The target was peptidase propeptide and YPEB domain-containing protein.

Target sequence: MSIKMIALAAATVAATASAASADSYFGFEDRLENSSTLELSTVRAAADGVVEIYDGRFGDLGALLGTQEVAAGANKDVRVNVGHGPDADVIAVLKIDGQIVAQQEYEVN

Starting binder sequence: HVSLKAKKFSEKMQKKLAEAREALKTKGKAAALVIIYEIRADIAAFGKKNKDLSKDDKDVLHDNELEAFKLMDVQ

The two are predicted to dock like this:
């Protein structure tokens, strides 16, 4: 279970993500207002899905902070309740059928 | 109030959106999508380079972005 297994897993995820990300993505901004409810101004989803907000303080997905369902197509002002407002970077992921199809790091201030 | 740079950028994006709509009518979805992807990339680059945009500026960029997103779903 060596370096080849780690590389194979990464390659598999990358191939899946690249195919799906063409039709799903977050808007242009990379900053959010610090609040118990984070607002993502625009989200494009290829199908009905879920936006998940994770603690991103260390550059990887940390604790799940909140979720919000989104509809296929263009979604305006997607609000995700995260409870205690984060004072650090978060990572938003869009999942469709349990697969991550888009990911965006946000600074929260 | 929208800044001059955001207004000029939005006018440029509106021109590209009009080109994408025309391509959708006359050349097909694939040709329109090329232009739409260019619009998305241009908006992202503009937002990344201009960190001093006001809320009104950002609203204009988001409106252009939403137009592009909706155009992707036109059949």
């Amino acid at each position: 279970m060596s370096i080849k297994m780690i590389a194979l897993a990464a390659a598999t995820v990358a191939a899946t993500a690249s195919a799906a990300s063409a039709d799903s993505y977050f808007g242009f901004e990379d900053r959010l207002e610090n609040s118990s409810t984070l607002e993502l101004s625009t989200v494009r989803a290829a199908a009905d899905g879920v936006v998940e907000i994770y603690d991103g303080r260390f550059g990887d997905l940390g604790a799940l902070l909140g979720t919000q369902e989104v509809a296929a197509g263009a979604n305006k002002d997607v609000r995700v309740n995260v409870g205690h407002g984060p004072d650090a970077d978060v990572i938003a992921v869009l999942k469709i059928d349990g697969q991550i199809v888009a990911q965006q790091e946000y600074e929260v201030n | 109030h929208v800044s001059l740079k955001a207004k000029k950028f939005s006018e440029k994006m509106q021109k590209k959106l009009a080109e994408a709509r025309e391509a959708l009518k006359t050349k097909g979805k694939a040709a329109a999508l090329v232009i739409i992807y260019e619009i998305r990339a241009d908006i992202a680059a503009f937002g990344k380079k201009n960190k001093d945009l006001s809320k009104d500026d950002k609203d204009v960029l988001h409106d252009n972005e939403l137009e592009a997103f909706k155009l992707m779903d036109v059949q």

All structures and binding effects described here, however plausible, were predicted rather than measured.

The first mutant changed binder Leu66 to Phe and Asp73 to Tyr, both in helix 3, and was predicted to bind more weakly than its parent, the starting design. Leu66 had rested against target Thr42 and Lys76, while Asp73 had formed a salt bridge with target Arg44. The mutant could not be placed reliably on the target. Tyrosine cannot supply the charge for that bridge, but either change could have been responsible.

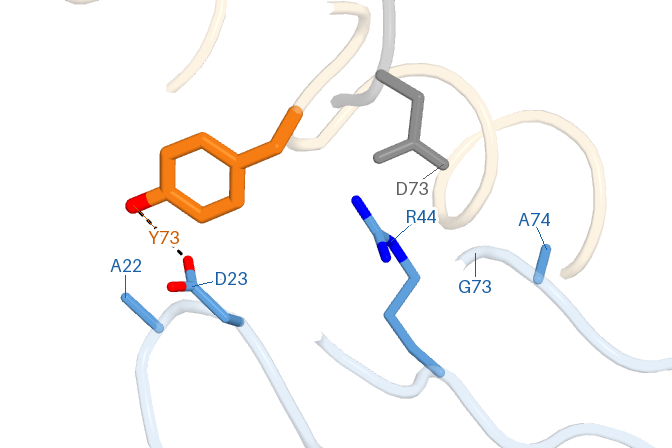
Binder Asp73 to Tyr, with the old side chain gray, the new one orange and target residues, including Asp23 and Arg44, blue. The close-ups each come from a single predicted structure, whose polar contacts are dashed; the discussion ignores those that don't recur across predictions.

Changing Leu66 to Lys alone was also predicted to be deleterious. No dependable binding mode emerged, although a positive charge beside target Lys76 would plausibly be repelled. The starting design remained the parent.

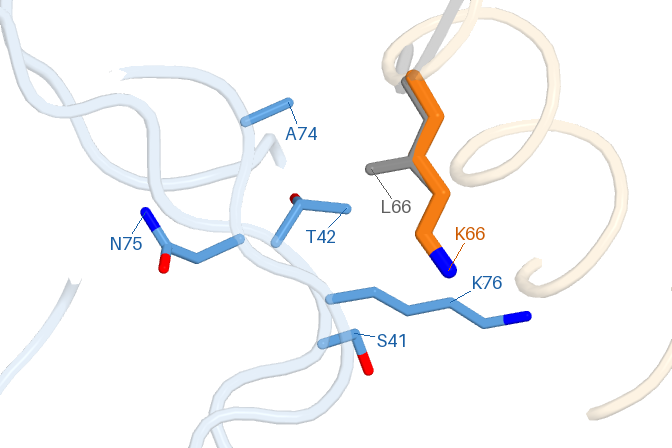
Binder Leu66 to Lys, overlaid on the parent's pose, with target Thr42 and Lys76.

Tyr37 to Arg, in binder helix 2, gave a large predicted gain. The tyrosine had only grazed target Ala22 and Asp23, whereas arginine formed a salt bridge with Asp23. Turning a marginal contact into a charge pair probably explained the benefit, which came even though binder Phe69 lost contact with target Val43. This mutant became the parent.

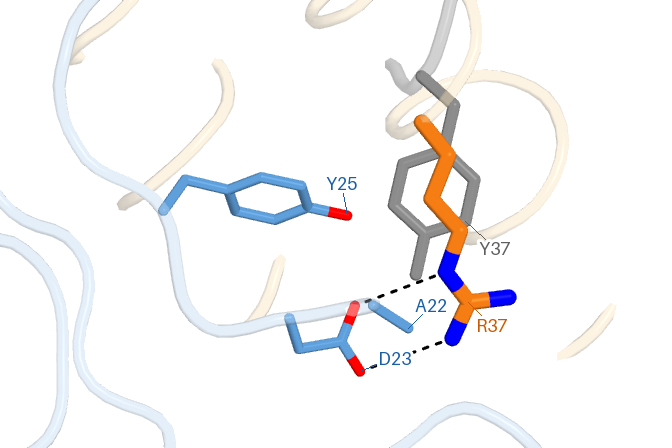
Binder Tyr37 to Arg, with target Ala22, Asp23 and Tyr25.

For Asp73 to Leu, the predicted effect was strongly negative, and the change was discarded. The modelled complex was uncertain, but leucine necessarily removed the carboxylate that had paired with target Arg44, suggesting that this salt bridge mattered.

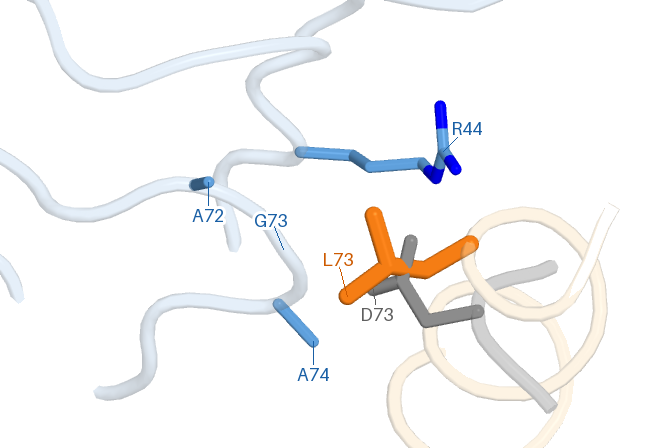
Binder Asp73 to Leu, near target Arg44, Gly73 and Ala74.

A mutant combining Glu65 to Leu with Met72 to Ile, both in helix 3, was predicted to be severely damaging. In the parent, Glu65 lay against target Gly27 and Phe28 and hydrogen-bonded to the Phe28 backbone and Thr42, while Met72 contacted target Tyr25 and Arg44. Leucine's side chain cannot form such bonds, and branched isoleucine is less adaptable than methionine. The mutant had no well-defined placement, and the two effects could not be separated.

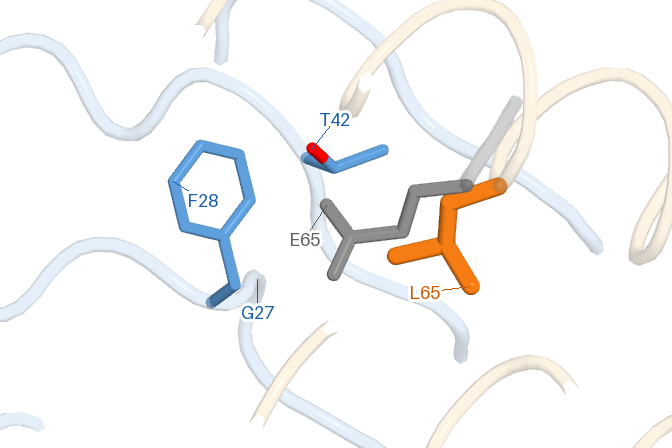
Binder Glu65 to Leu, overlaid on the parent's pose, with target Gly27, Phe28 and Thr42.

With Glu65 to Trp alone, the binder was predicted to bind far more weakly. Its position on the target was again unresolved. Both replacements tried here were consistent with a need for a hydrogen-bond acceptor near the target Phe28 backbone, although tryptophan's bulk may also have interfered.

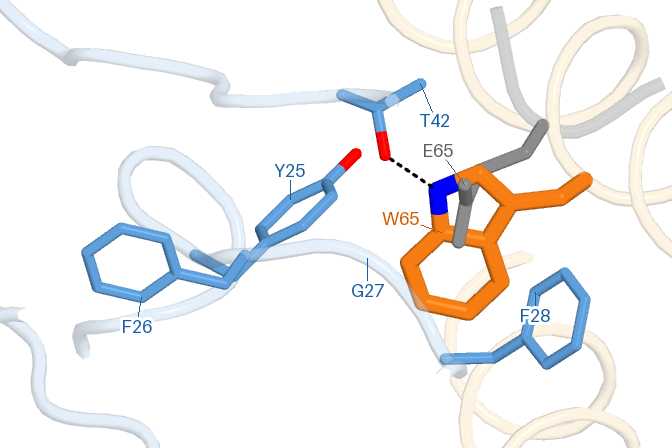
Binder Glu65 to Trp, with target Tyr25, Gly27, Phe28 and Thr42.

Gly47 to Ala, in helix 2, produced a large predicted loss. Alanine packed against target Phe28, which glycine had scarcely reached. However, the salt bridges from binder Arg37 to target Asp23 and from binder Lys51 to target Asp30 disappeared, as did the packing of binder Lys58 against Phe28. The added methyl group may have acted as a wedge, shifting the binder enough to break contacts elsewhere.

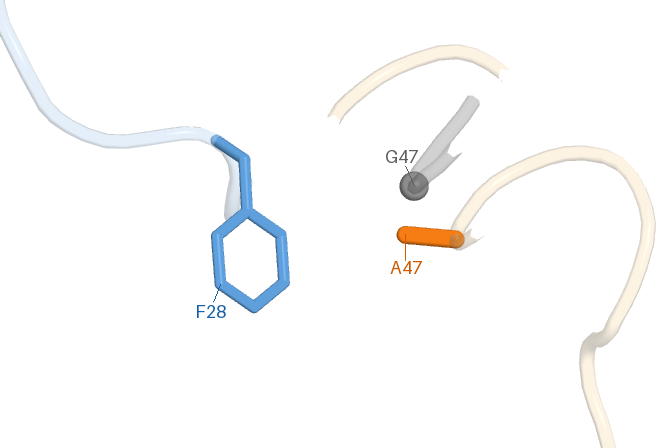
Binder Gly47 to Ala, beside target Phe28.

Changing Met72 to Gln was predicted to be highly deleterious. Glutamine kept the packing with target Tyr25 and Arg44 and added hydrogen bonds to target Asp23, Tyr25 and the Ala22 backbone. Binder Phe69 also gained contacts with target Val43 and Arg44. Yet the same interactions of binder Arg37, Lys51 and Lys58 were lost as in the preceding mutant, and the local gains apparently did not compensate. The parent was retained.

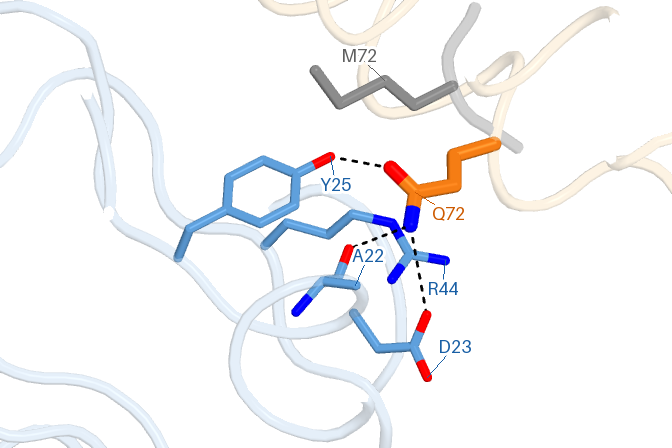
Binder Met72 to Gln, with target Ala22, Asp23, Tyr25 and Arg44.

Leu66 to Asp was predicted to be highly advantageous. Aspartate gave up leucine's contact with target Thr42 but stayed against target Lys76 and formed a salt bridge with it. Elsewhere, binder Lys51 gained a backbone hydrogen bond to target Arg31, binder His62 left target Ser41, and binder Glu65 lost its packing with target Phe28 and its hydrogen bond to Thr42. Given the earlier result with lysine, charge complementarity at position 66 was the likely explanation. Asp66 was carried forward with Arg37 in the new parent.

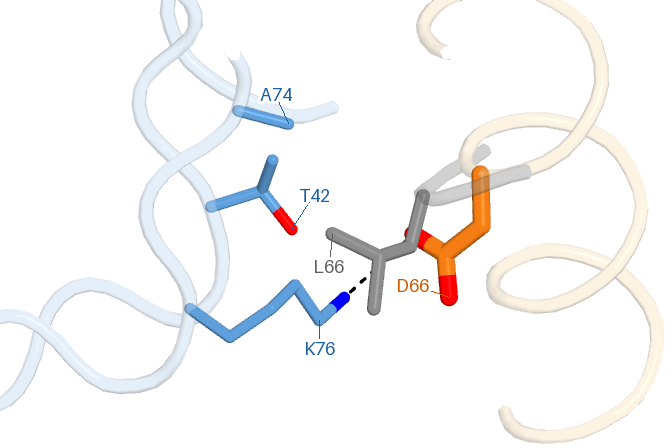
Binder Leu66 to Asp, with target Thr42, Ala74 and Lys76.

Pairing Arg37 to Tyr with Ala44 to Glu, both in helix 2, led to a large predicted loss. No trustworthy complex was obtained. The reversion removed the partner of target Asp23, while glutamate introduced a charge where alanine had lightly touched the hydrophobic target Phe28. The earlier gain with Arg37 implicated the reversion, but glutamate's share was unknown.

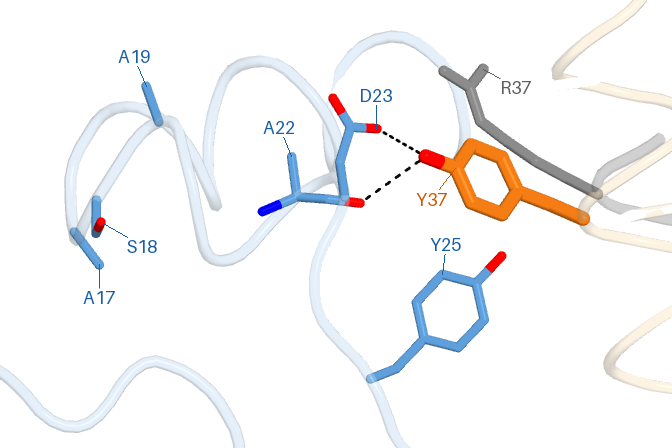
Binder Arg37 to Tyr, with target residues including Ala22, Asp23 and Tyr25.

The predicted effect of Ala44 to Gly together with His62 to Leu was strongly negative. His62, in binder helix 3, had contacted target Phe28 and Glu29 and hydrogen-bonded to the latter. Leucine cannot make that bond, and glycine may have loosened helix 2, but the mutant's placement was too uncertain to check either explanation.

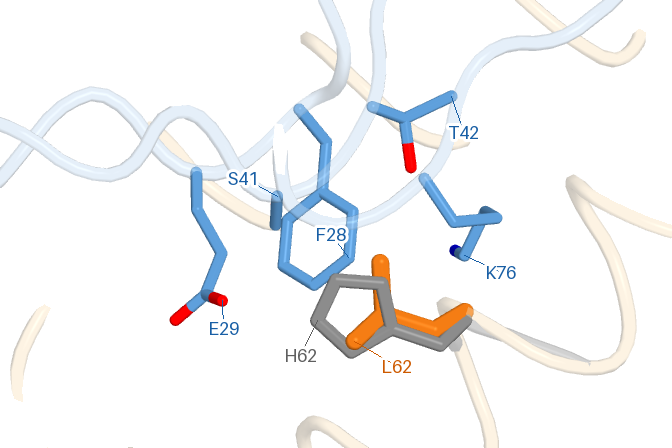
Binder His62 to Leu, overlaid on the parent's pose, with target Phe28 and Glu29.

His62 to Arg was predicted to be neutral. Arginine replaced histidine's packing and hydrogen bond with a salt bridge to target Glu29, but approached the like charge of target Lys76. Binder Lys58 lost its own bridge to Glu29, and binder Lys51 lost its backbone hydrogen bond to target Arg31. Gains and losses appeared to cancel, and the parent kept His62.

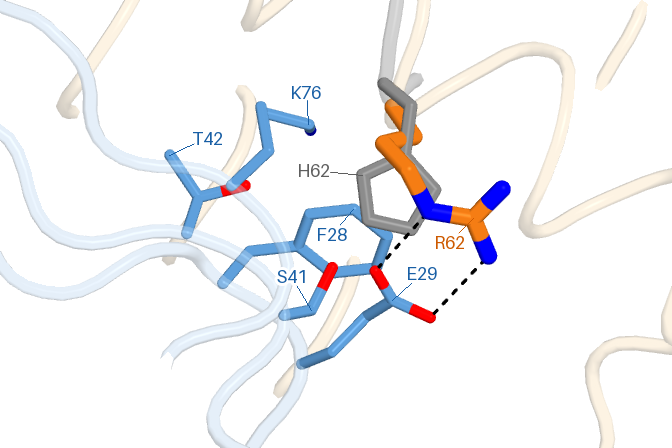
Binder His62 to Arg, with target Phe28, Glu29 and Lys76.

The His62 to Asn mutant was predicted to bind much more weakly, and it adopted no reliable orientation. Asparagine can donate hydrogen bonds but is shorter than histidine or arginine, so it may have failed to reach target Glu29.

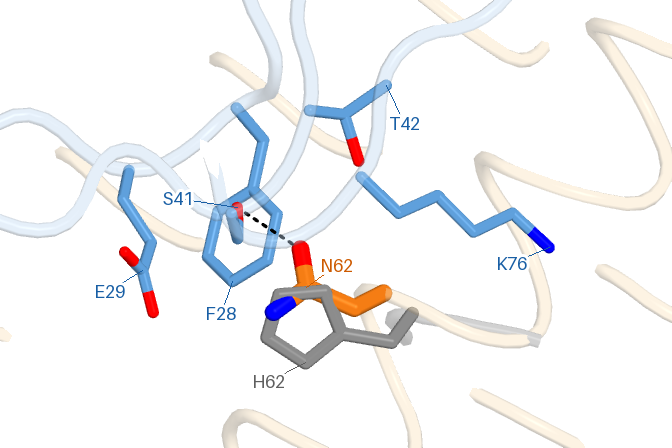
Binder His62 to Asn, with target Phe28, Glu29 and Thr42.

Combining Lys51 to Arg, in a binder loop, with His62 to Arg was predicted to be beneficial. Like lysine, Arg51 formed a salt bridge with target Asp30 and, despite their shared charge, packed against target Arg31 and made a backbone hydrogen bond to it. Arg62 again paired with target Glu29 near Lys76, while binder Lys58 lost its Glu29 bridge and approached Arg31. Because Arg62 alone had been neutral, the gain seemed to require Arg51, either by itself or in combination, although its unchanged contacts did not show why. Both changes entered the parent.

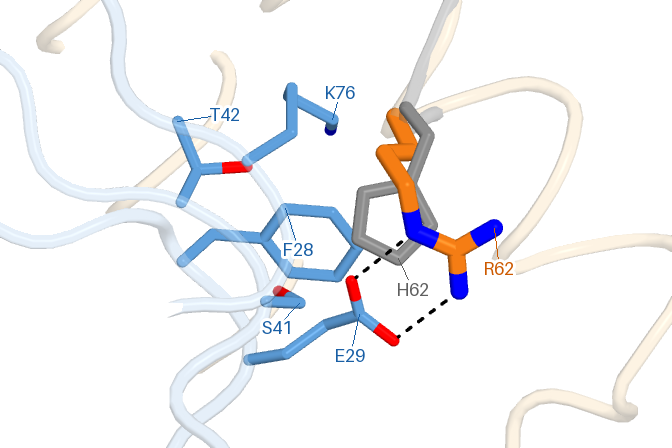
Binder His62 to Arg, with target Glu29, Ser41, Thr42 and Lys76.

Arg51 to Lys with Phe69 to Trp was predicted to be very damaging. Phe69, in binder helix 3, had nestled among target Tyr25, Thr42 and Arg44, where the larger indole ring may not have fitted. The mutant could not be positioned with confidence, and the accompanying reversion prevented assigning the loss to tryptophan alone.

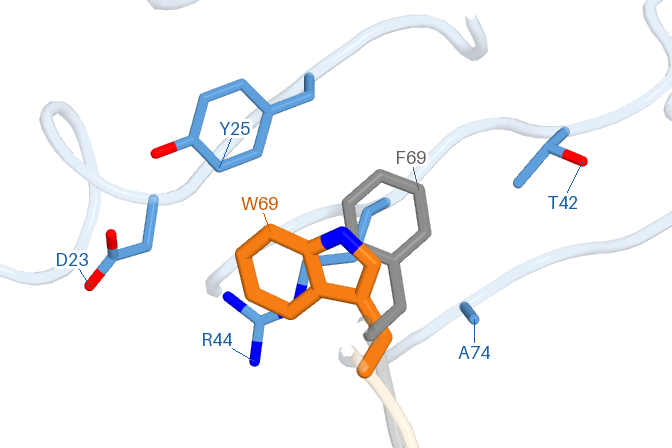
Binder Phe69 to Trp, overlaid on the parent's pose, with target Tyr25, Thr42 and Arg44.

A mutant carrying Ala44 to Lys and Asp66 to Leu was predicted to bind far more weakly. Lys44 lay against target Phe28 and hydrogen-bonded to target Gln104, while Leu66 touched target Thr42 and Lys76 without the salt bridge. Binder Arg62 left target Glu29 for Asp77 and Ser41, and binder Arg40 gained a hydrogen bond to the target Phe26 backbone. Losing the established charge pairs probably outweighed the new contacts, in keeping with the earlier benefit of Asp66, though Lys44 may have contributed.

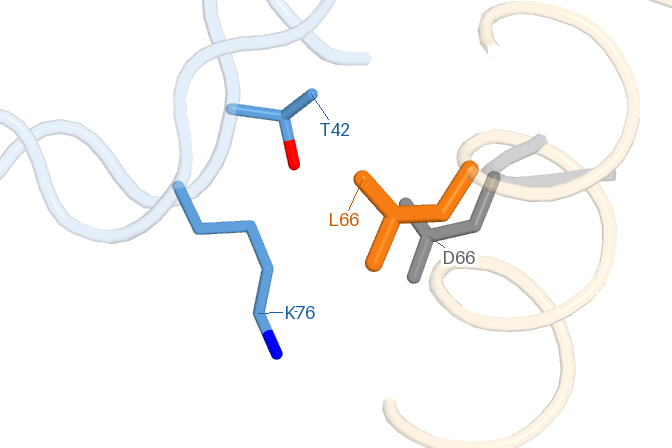
Binder Asp66 to Leu, with target Thr42 and Lys76.

Arg40 to Ile, in helix 2, was predicted to be tolerated, with no clear gain or loss. Both side chains packed against target Tyr25, suggesting that this position supplied nonpolar surface more than charge. Binder Arg37 gained contact with target Ala22, and binder Arg62 no longer lay near target Lys76. The change was not kept.

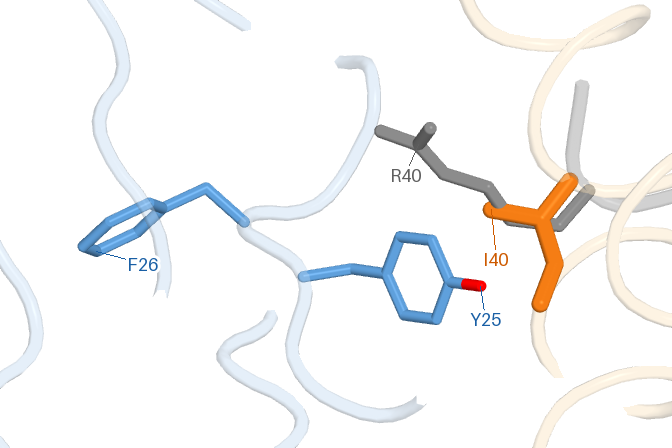
Binder Arg40 to Ile, with target Tyr25 and Phe26.

The best design overall therefore carried Tyr37 to Arg, Lys51 to Arg, His62 to Arg and Leu66 to Asp. Its interface was modelled with confidence, and it was predicted to bind far more tightly than the starting design.

Final binder sequence: HVSLKAKKFSEKMQKKLAEAREALKTKGKAAALVIIREIRADIAAFGKKNRDLSKDDKDVLRDNEDEAFKLMDVQ

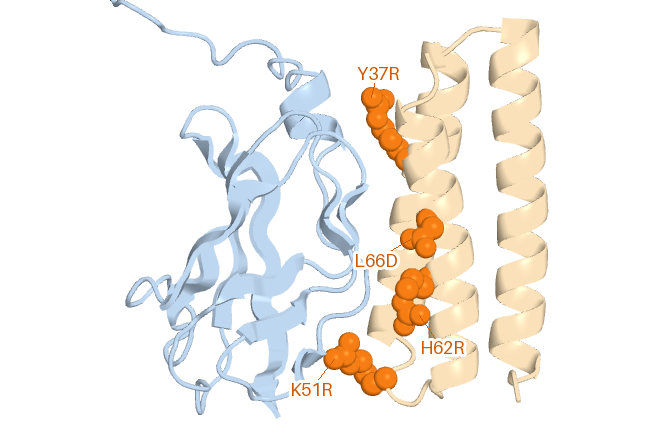
The final complex, with the target pale blue, the binder pale orange and side chains that differ from the start as orange spheres.

The predictions favored a binder that covered the target's aromatic residues and matched the charges around them. Binder Ile43, Lys58 and Leu61 covered target Phe28, while Phe69, Met72 and either arginine or isoleucine at position 40 covered target Tyr25. Binder Glu65 supplied a hydrogen bond to the Phe28 backbone. Arginine was favored at position 37, opposite target Asp23, and jointly at 51 and 62, opposite target Asp30 and Glu29. Aspartate was favored at 66 and 73, facing target Lys76 and Arg44.

The predictions disfavored lysine at binder position 66, hydrophobic replacements for the acids at 65 and 73, a short polar side chain at 62, glutamine at 72 and even a methyl group added to Gly47. New local contacts were generally a poor exchange when they displaced the salt bridges around the aromatic patch.